# A nanobody against the sulfurtransferase PspE

The target is the thiosulfate sulfurtransferase PspE from Exiguobacterium. Its site for this binder spans helices and adjoining loops, mixing acidic, basic and nonpolar side chains.

Target sequence: MKASALKRQMDFEVPVNIVDVRERDEFQEAHIAGAKNYPLSELADWIDTLDPEQEYIVLCRSGARSTQATWQMEAKGYKVVNIEDGLMSWPGEVVKGGNEQ

Starting nanobody (VHH, 124 residues): QVQLVESGGGLVQPGGSLRLSCAASGFSSDIKFLNWVRQPPGKGLEWVSGIRTEDDQPVYADSVEGRFTIIRDNDKKMVYLQMTSLKTEDTAVYYCAKDLFDYKSDDLDALTHEGQGTQVTVSS

All structures and outcomes here come from comparing computed models of the interface, not from measurements. Each step mutates the running best, initially the starting nanobody, and its mutations carry forward only if it improves on that design. Mutated residues always belong to the binder. Numbering is sequential along each chain, not by an antibody scheme.

## CDR2 and CDR3 contacts

Step 1. In the binder's CDR2 loop, Gln57 rests against target Ala44 and hydrogen-bonds to its backbone, while Ser105 in CDR3 grazes target Arg65. What are Gln57 to Tyr and Ser105 to Tyr likely to do to binding?

Prediction: Likely diminish it greatly. No reliable bound arrangement emerges. One or both rings may be too bulky for these positions.

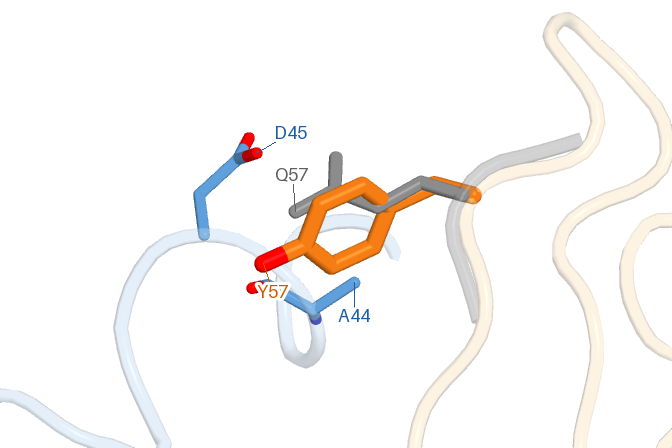
Gln57 to Tyr overlaid on the earlier pose, with the old side chain gray, the new one orange, and target Ala44 and Asp45 blue. In every panel, a dashed line is a polar contact in that particular model; the text goes by what most predictions agree on, which may be fewer bonds.

Step 2. Arg52 in CDR2 forms a salt bridge with target Asp45, while Leu100 in CDR3 has no consistent partner. Could you say whether Arg52 to Phe with Leu100 to Phe is favourable for binding?

Prediction: No, highly unfavourable. The nanobody cannot be placed with confidence. Phenylalanine has no charge to offer target Asp45, which may contribute.

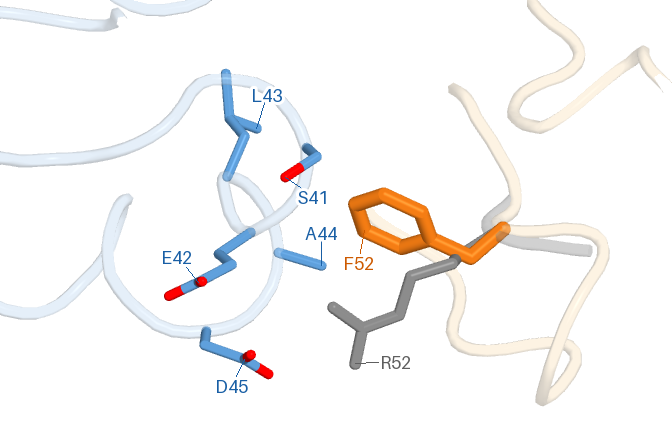
Arg52 to Phe overlaid on the earlier pose, near target Ala44 and Asp45.

Step 3. Gln57 contacts target Ala44, and Lys104 in CDR3 lies against target Glu23 and Glu26 while forming a salt bridge with Asp25. Might Gln57 to Lys with Lys104 to Arg make a weaker binder?

Prediction: Not weaker; stronger, in fact, and this becomes the running best. Both new residues keep their predecessors' contacts, while binder Ala110 eases away from target Gln68. Arginine's broad charged group may suit the acidic patch, but the contacts do not explain the gain.

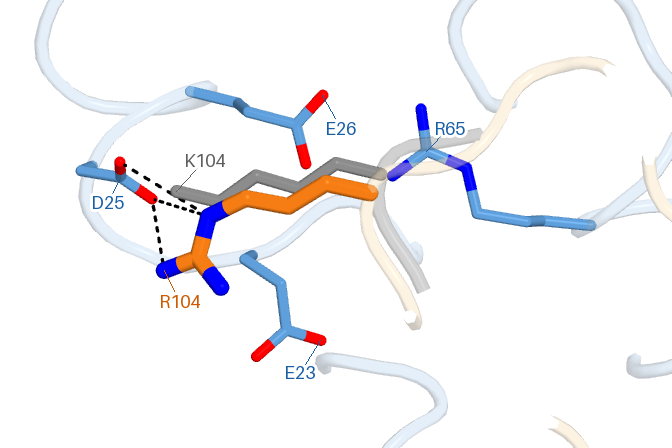
Lys104 to Arg beside target Glu23, Asp25, Glu26 and Arg65.

## CDR3 and the charged patches

Step 4. Arg104 now occupies that acidic patch. Binder Asp106 sits against target Arg61 and Ser62, with salt bridges to Arg61 and Arg65, and Ala110 brushes target Gln68. Does a variant with Arg104 to Tyr, Asp106 to Phe and Ala110 to Asn hold on more tightly?

Prediction: Seemingly not; its grip loosens sharply, leaving no trustworthy pose. Trading complementary charges for neutral rings is a plausible cause.

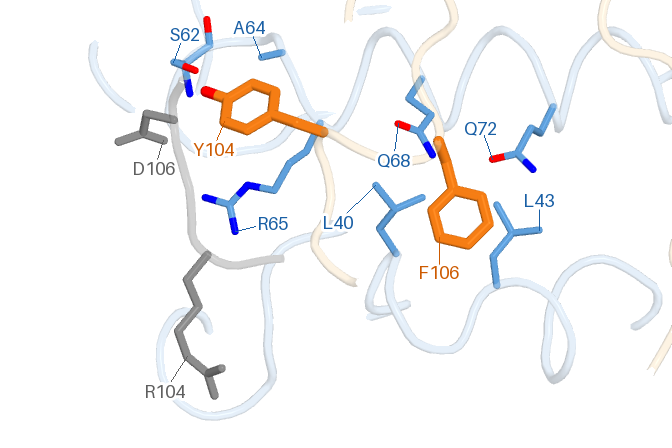
Asp106 to Phe and Arg104 to Tyr overlaid on the earlier pose, with target Ser62, Arg65 and Gln68.

Step 5. Tyr103 nestles against target Glu23, Leu40 and Ser41, and its backbone hydrogen-bonds to Arg65. Asp106 pairs with the target arginines, and Leu108 leans on target Ala64 and Arg65. Do Tyr103 to Arg, Asp106 to Val and Leu108 to Val compromise binding?

Prediction: Yes, severely. No convincing complex forms, perhaps because ring packing and charge pairing are removed together.

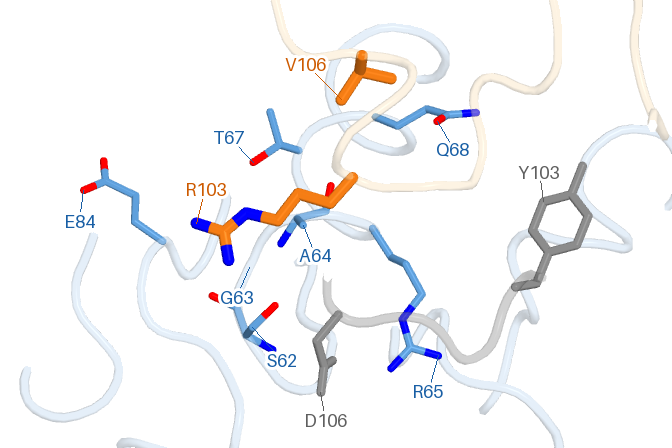
Tyr103 to Arg and Asp106 to Val overlaid on the earlier pose, with target Ser62, Ala64 and Arg65.

Step 6. Phe33 in CDR1 lightly touches target Ala44 and Gln72, while Tyr103 meets target Glu23, Leu40 and Ser41. Are Phe33 to Ile and Tyr103 to Phe expected to increase affinity?

Prediction: No; a large decrease is expected, and the placement becomes uncertain. Position 103 loses only a hydroxyl, but position 33 loses its ring, and either could matter.

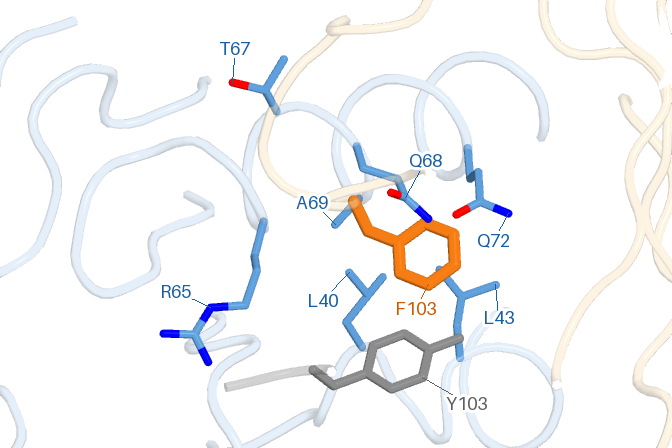
Tyr103 to Phe overlaid on the earlier pose, with target Leu40, Arg65 and Gln68.

Step 7. Leu100 now skims target Leu40 and Gln68, and Asp106 pairs with target Arg61 and Arg65. What are Leu100 to Ala and Asp106 to Ser likely to do to binding?

Prediction: Likely diminish it greatly, with no dependable pose. Serine can hydrogen-bond but cannot form a salt bridge, suggesting that polarity alone is insufficient at 106. The shortened side chain at 100 may also contribute.

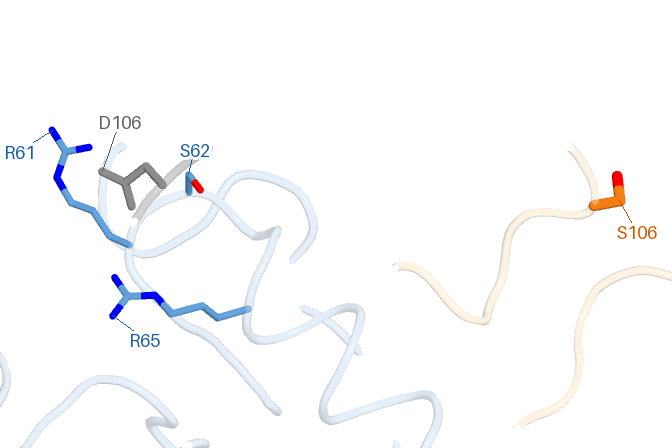
Asp106 to Ser overlaid on the earlier pose, near target Arg61, Ser62 and Arg65.

Step 8. Ser105 grazes target Arg65 beside the salt bridges of binder Asp106, and Leu111, late in CDR3, rests on target Gln68 and Trp71. Could you say whether Ser105 to Gln, Asp106 to Asn and Leu111 to Val are favourable together?

Prediction: No, strongly unfavourable. The bound arrangement is unresolved. Asparagine keeps roughly aspartate's shape, which again points to charge, although the accompanying mutations cloud the comparison.

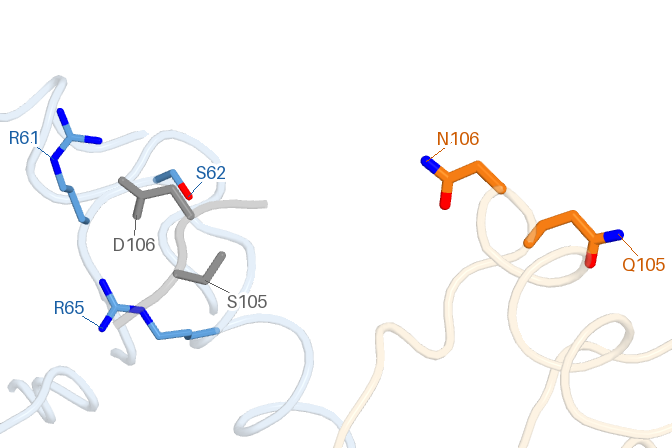
Asp106 to Asn and Ser105 to Gln overlaid on the earlier pose, near target Arg61, Ser62 and Arg65.

Step 9. Ser105 makes only glancing contact with target Arg65, whereas Asp106 engages target Arg61, Ser62 and Arg65. Might Ser105 to Asn with Asp106 to Tyr make a weaker binder?

Prediction: Yes, a much weaker one, without a credible pose. A large neutral ring is probably a poor substitute for a compact acid beside arginines.

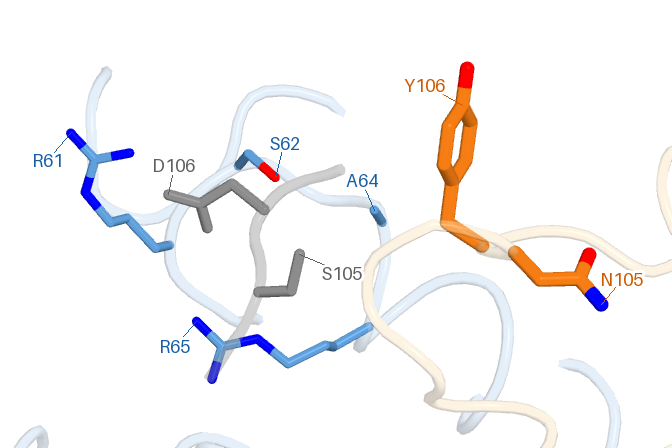
Asp106 to Tyr and Ser105 to Asn overlaid on the earlier pose, near target Arg61, Ser62 and Arg65.

## CDR1, CDR3 and the target's helices

Step 10. Phe33 brushes target Ala44 and Gln72, both in helices, while Asp106 pairs with the target arginines. Does a variant with Phe33 to Leu and Asp106 to Gln hold on more tightly?

Prediction: Seemingly not; its grip loosens greatly, and no pose is reliable. The missing charge, the missing ring or both could be responsible.

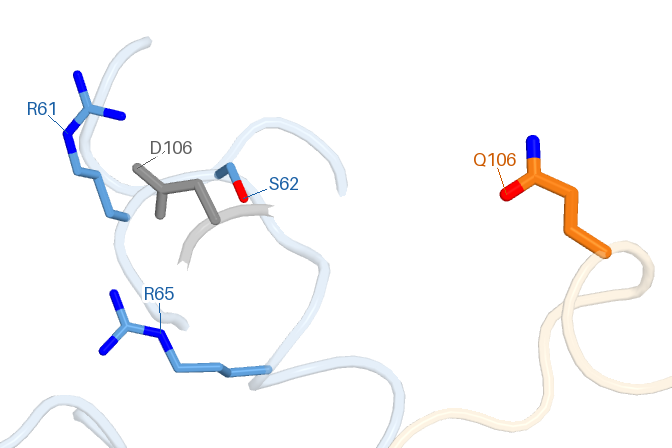
Asp106 to Gln overlaid on the earlier pose, near target Arg61, Ser62 and Arg65.

Step 11. Phe33 just reaches target Ala44 and Gln72, and Leu111 lies against target Gln68 and Trp71. Do Phe33 to Val and Leu111 to Phe compromise binding?

Prediction: Yes, badly, and the nanobody finds no clear position. Both side chains remain hydrophobic, so size and shape probably matter at one or both sites.

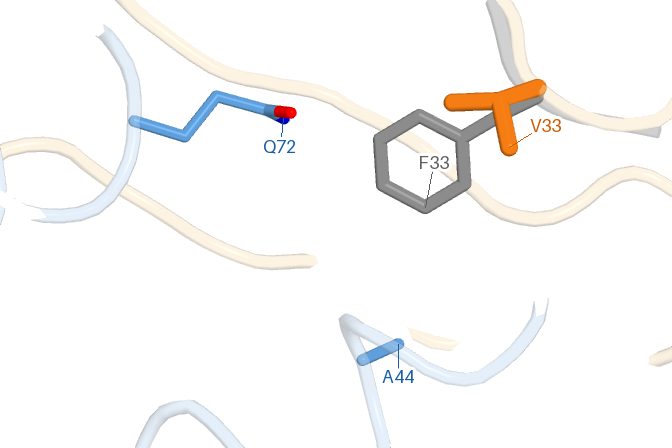
Phe33 to Val overlaid on the earlier pose, near target Ala44 and Gln72.

Step 12. Phe33 skims target Ala44, Arg52 pairs with target Asp45, and Leu111 contacts target Gln68 and Trp71. Are Phe33 to Ile, Arg52 to Lys and Leu111 to Thr expected to increase affinity?

Prediction: No; a steep decrease is expected, with no well-defined complex. Keeping a positive charge at 52 does not protect this combination. Lysine's different geometry or poorer packing at 33 and 111 might explain it.

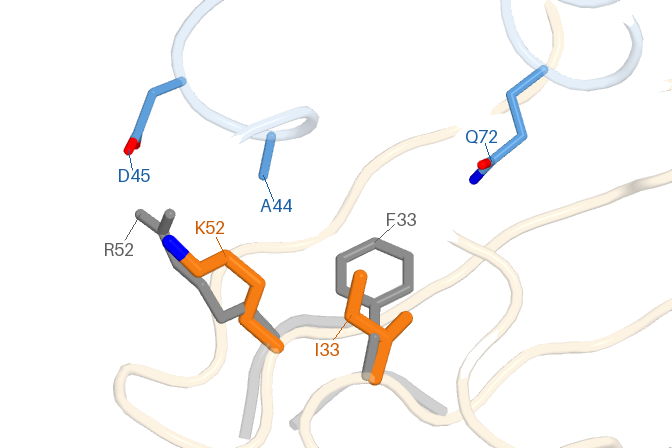
Arg52 to Lys and Phe33 to Ile overlaid on the earlier pose, near target Ala44, Asp45 and Gln72.

Step 13. Phe33 grazes target Ala44 and Gln72, Tyr103 covers target Glu23, Leu40 and Ser41, and Leu111 meets target Gln68 and Trp71. What are Phe33 to Leu, Tyr103 to Thr and Leu111 to His likely to do to binding?

Prediction: Likely diminish it greatly. The pose is too uncertain to show new contacts. Removing the rings at 33 and 103 while making 111 more polar may sacrifice too much packing.

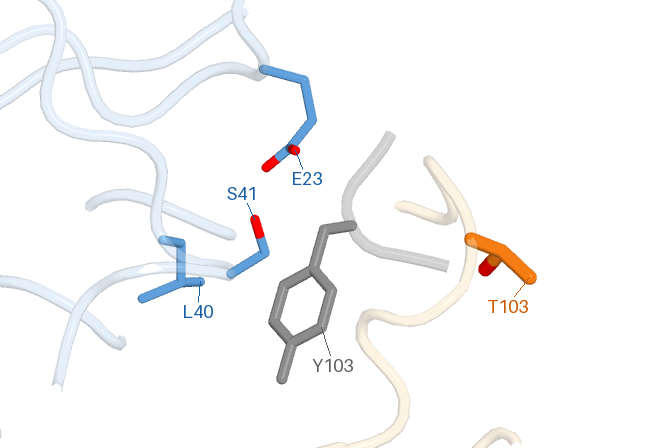
Tyr103 to Thr overlaid on the earlier pose, near target Glu23, Leu40 and Ser41.

Step 14. Tyr103 supplements its packing with a backbone hydrogen bond to target Arg65, and Leu111 rests on target Gln68 and Trp71. Could you say whether Tyr103 to His with Leu111 to Ala is favourable?

Prediction: No, unfavourable. His103 only brushes target Arg65, and Ala111 scarcely reaches target Gln68. Binder Arg104 also loses its packing on target Glu23 and its salt bridge to Asp25, while binder Asp106 stops packing against target Arg61. The original side chains may help seat the whole CDR3 loop.

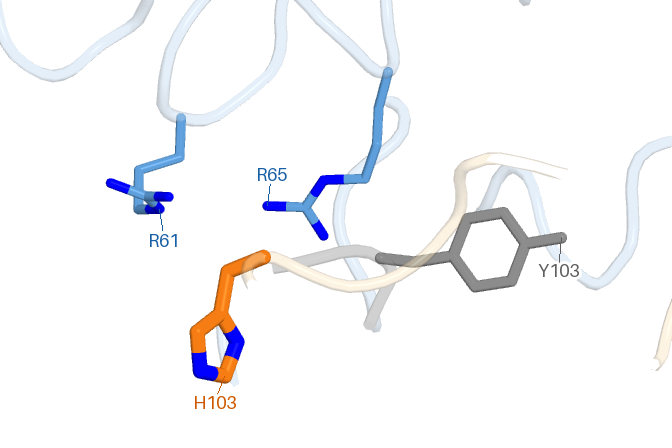
Tyr103 to His near target Arg61 and Arg65, with the old binder overlaid on the new pose.

Step 15. Phe33 lightly touches target Ala44 and Gln72, Asp107 in CDR3 has no consistent partner, and Leu108 leans on target Ala64 and Arg65. Might Phe33 to Tyr, Asp107 to Ser and Leu108 to Tyr make a weaker binder?

Prediction: Not weaker; stronger, in fact, and all three join the running best. Tyr33 hydrogen-bonds to the target backbone at Ser41, Leu43 and Ala44, and packs against Ser41 and Ala44. Tyr108 hydrogen-bonds to the backbone of target Ser62 and rests on Ala64, which binder Ser107 grazes. Binder Ala110 again packs against target Gln68. The tyrosines probably help by adding hydroxyls within reach of exposed backbone, though no mutation can be credited alone.

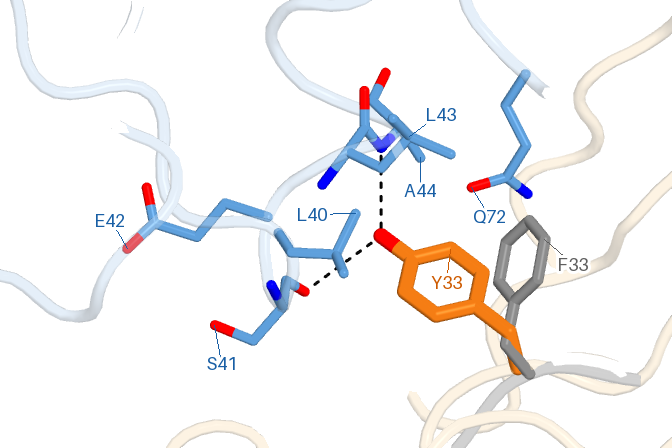
Phe33 to Tyr beside target Ser41, Leu43, Ala44 and Gln72.

## Polar contacts across the site

Step 16. Asn35, just beyond the CDR1 loop, brushes target Gln72, and Asp99 in CDR3 hydrogen-bonds to target Gln68. Asp106 now has a salt bridge to target Arg61 and a hydrogen bond to Ser62. Does a variant with Asn35 to Ser, Asp99 to Tyr and Asp106 to Asn hold on more tightly?

Prediction: Seemingly not; its grip loosens sharply, leaving no trustworthy pose. Losing either acid, or crowding position 99 with a ring, could account for this.

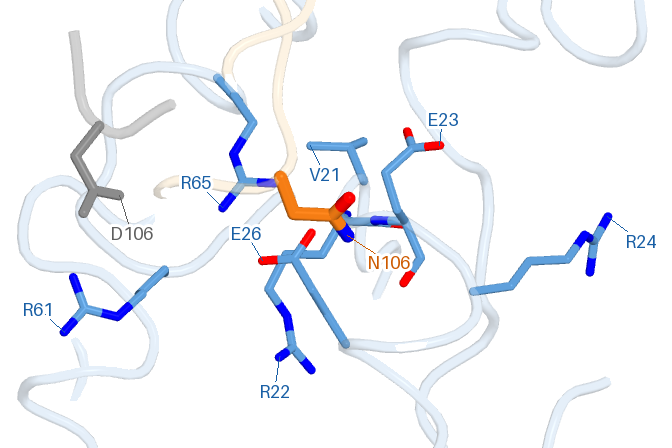
Asp106 to Asn overlaid on the earlier pose, with target Glu23, Arg61 and Arg65.

Step 17. Leu100 skims target Arg65 and Gln68, Tyr103 lies on target Glu23, Leu40 and Ser41, and Leu111 contacts target Gln68. Do Leu100 to Glu, Tyr103 to Asn and Leu111 to Lys compromise binding?

Prediction: Yes, binding is compromised. Glu100 and Asn103 make no lasting contact, Lys111 lies against target Trp71, and binder Arg104 stops packing on target Glu23. Binder Val59 gains contact with target Leu43, as does binder Tyr108 with target Leu40 and Arg65. These gains apparently cannot offset the losses around position 103.

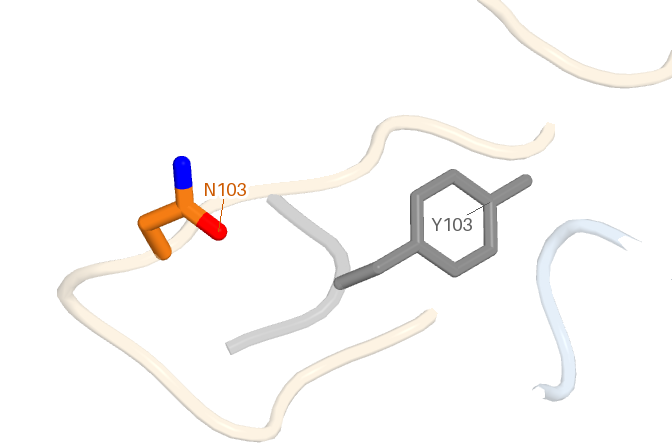
Tyr103 to Asn, with the old binder overlaid on the new pose and no target residue near enough to draw.

Step 18. Arg52 pairs with target Asp45, and Arg104 engages target Glu23, Asp25 and Glu26. Are Arg52 to Ala and Arg104 to Lys expected to increase affinity?

Prediction: No; a decrease is expected. Neither new residue keeps a stable contact. Alanine cannot replace the salt bridge, a likely cost. Lys104 does reach the acidic patch in the starting design, so its detachment here is hard to blame on lysine alone.

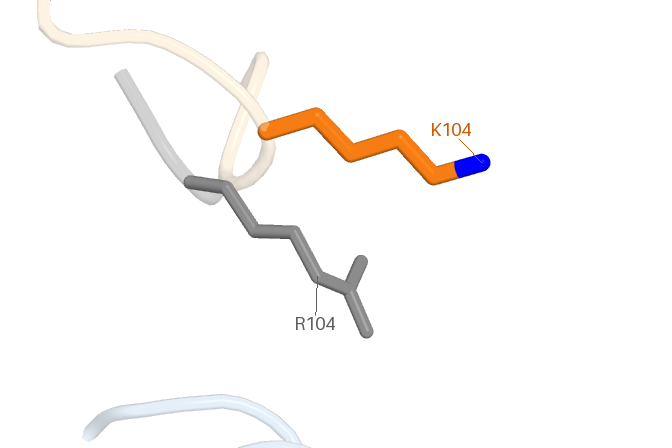
Arg104 to Lys, with the old binder overlaid on the new pose and no target residue near enough to draw.

Step 19. Arg52 forms its salt bridge with target Asp45, while Leu100 grazes target Arg65 and Gln68. What are Arg52 to Tyr and Leu100 to Asp likely to do to binding?

Prediction: Likely diminish it greatly, with no reliable complex. As in step 2, a ring at 52 may add awkward bulk as well as removing the charge, but position 100 changes in both steps.

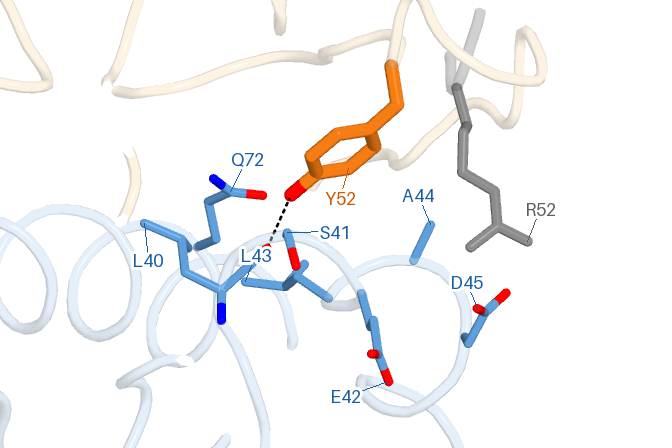
Arg52 to Tyr with target Glu42, Ala44 and Asp45.

## The whole interface

The overall best is the design from step 15, carrying Phe33 to Tyr, Gln57 to Lys, Lys104 to Arg, Asp107 to Ser and Leu108 to Tyr. It is predicted to bind far better than the start, with moderate confidence in its modelled interface.

Final sequence: QVQLVESGGGLVQPGGSLRLSCAASGFSSDIKYLNWVRQPPGKGLEWVSGIRTEDDKPVYADSVEGRFTIIRDNDKKMVYLQMTSLKTEDTAVYYCAKDLFDYRSDSYDALTHEGQGTQVTVSS

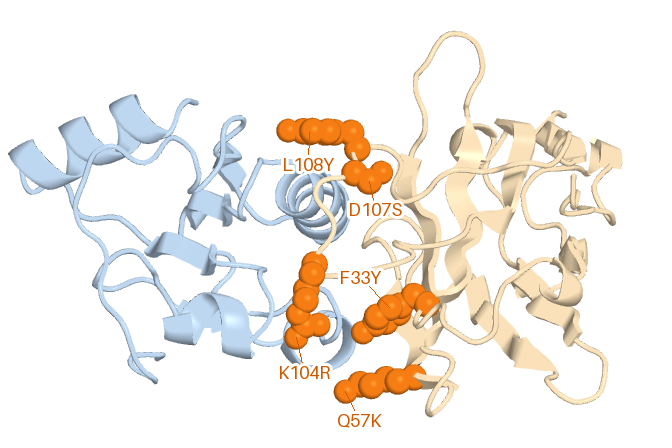
The final complex, with the target pale blue, the binder pale orange and side chains that differ from the start as orange spheres.

What does this target want from a binder? Every step combines mutations, so preferences at single positions are inferences.

The predictions favour matched charges: binder Arg52 opposite target Asp45, binder Arg104 at the acidic patch around target Asp25, and binder Asp106 beside target Arg61. They also favour tyrosine at binder positions 33 and 108, where it hydrogen-bonds to the target backbone, and at 103, where it packs against target Glu23, Leu40 and Ser41. Leucine is preferred at binder position 111, against target Gln68.

Other contacts complete the modelled interface. Binder Lys57 hydrogen-bonds to the backbone of target Ala44, and binder Asp99 to target Gln68. Among positions never varied, binder Trp47 rests on target Gln72 and Ala75, while binder Asp62 and Glu65 form salt bridges with target Lys76.

The predictions argue against neutral replacements for Asp106, aliphatic side chains at 33, rings at 52, and the replacements tried for Tyr103 and Leu111. Overall, they favour keeping the charge pairs and ring packing while adding hydrogen bonds to the target's backbone.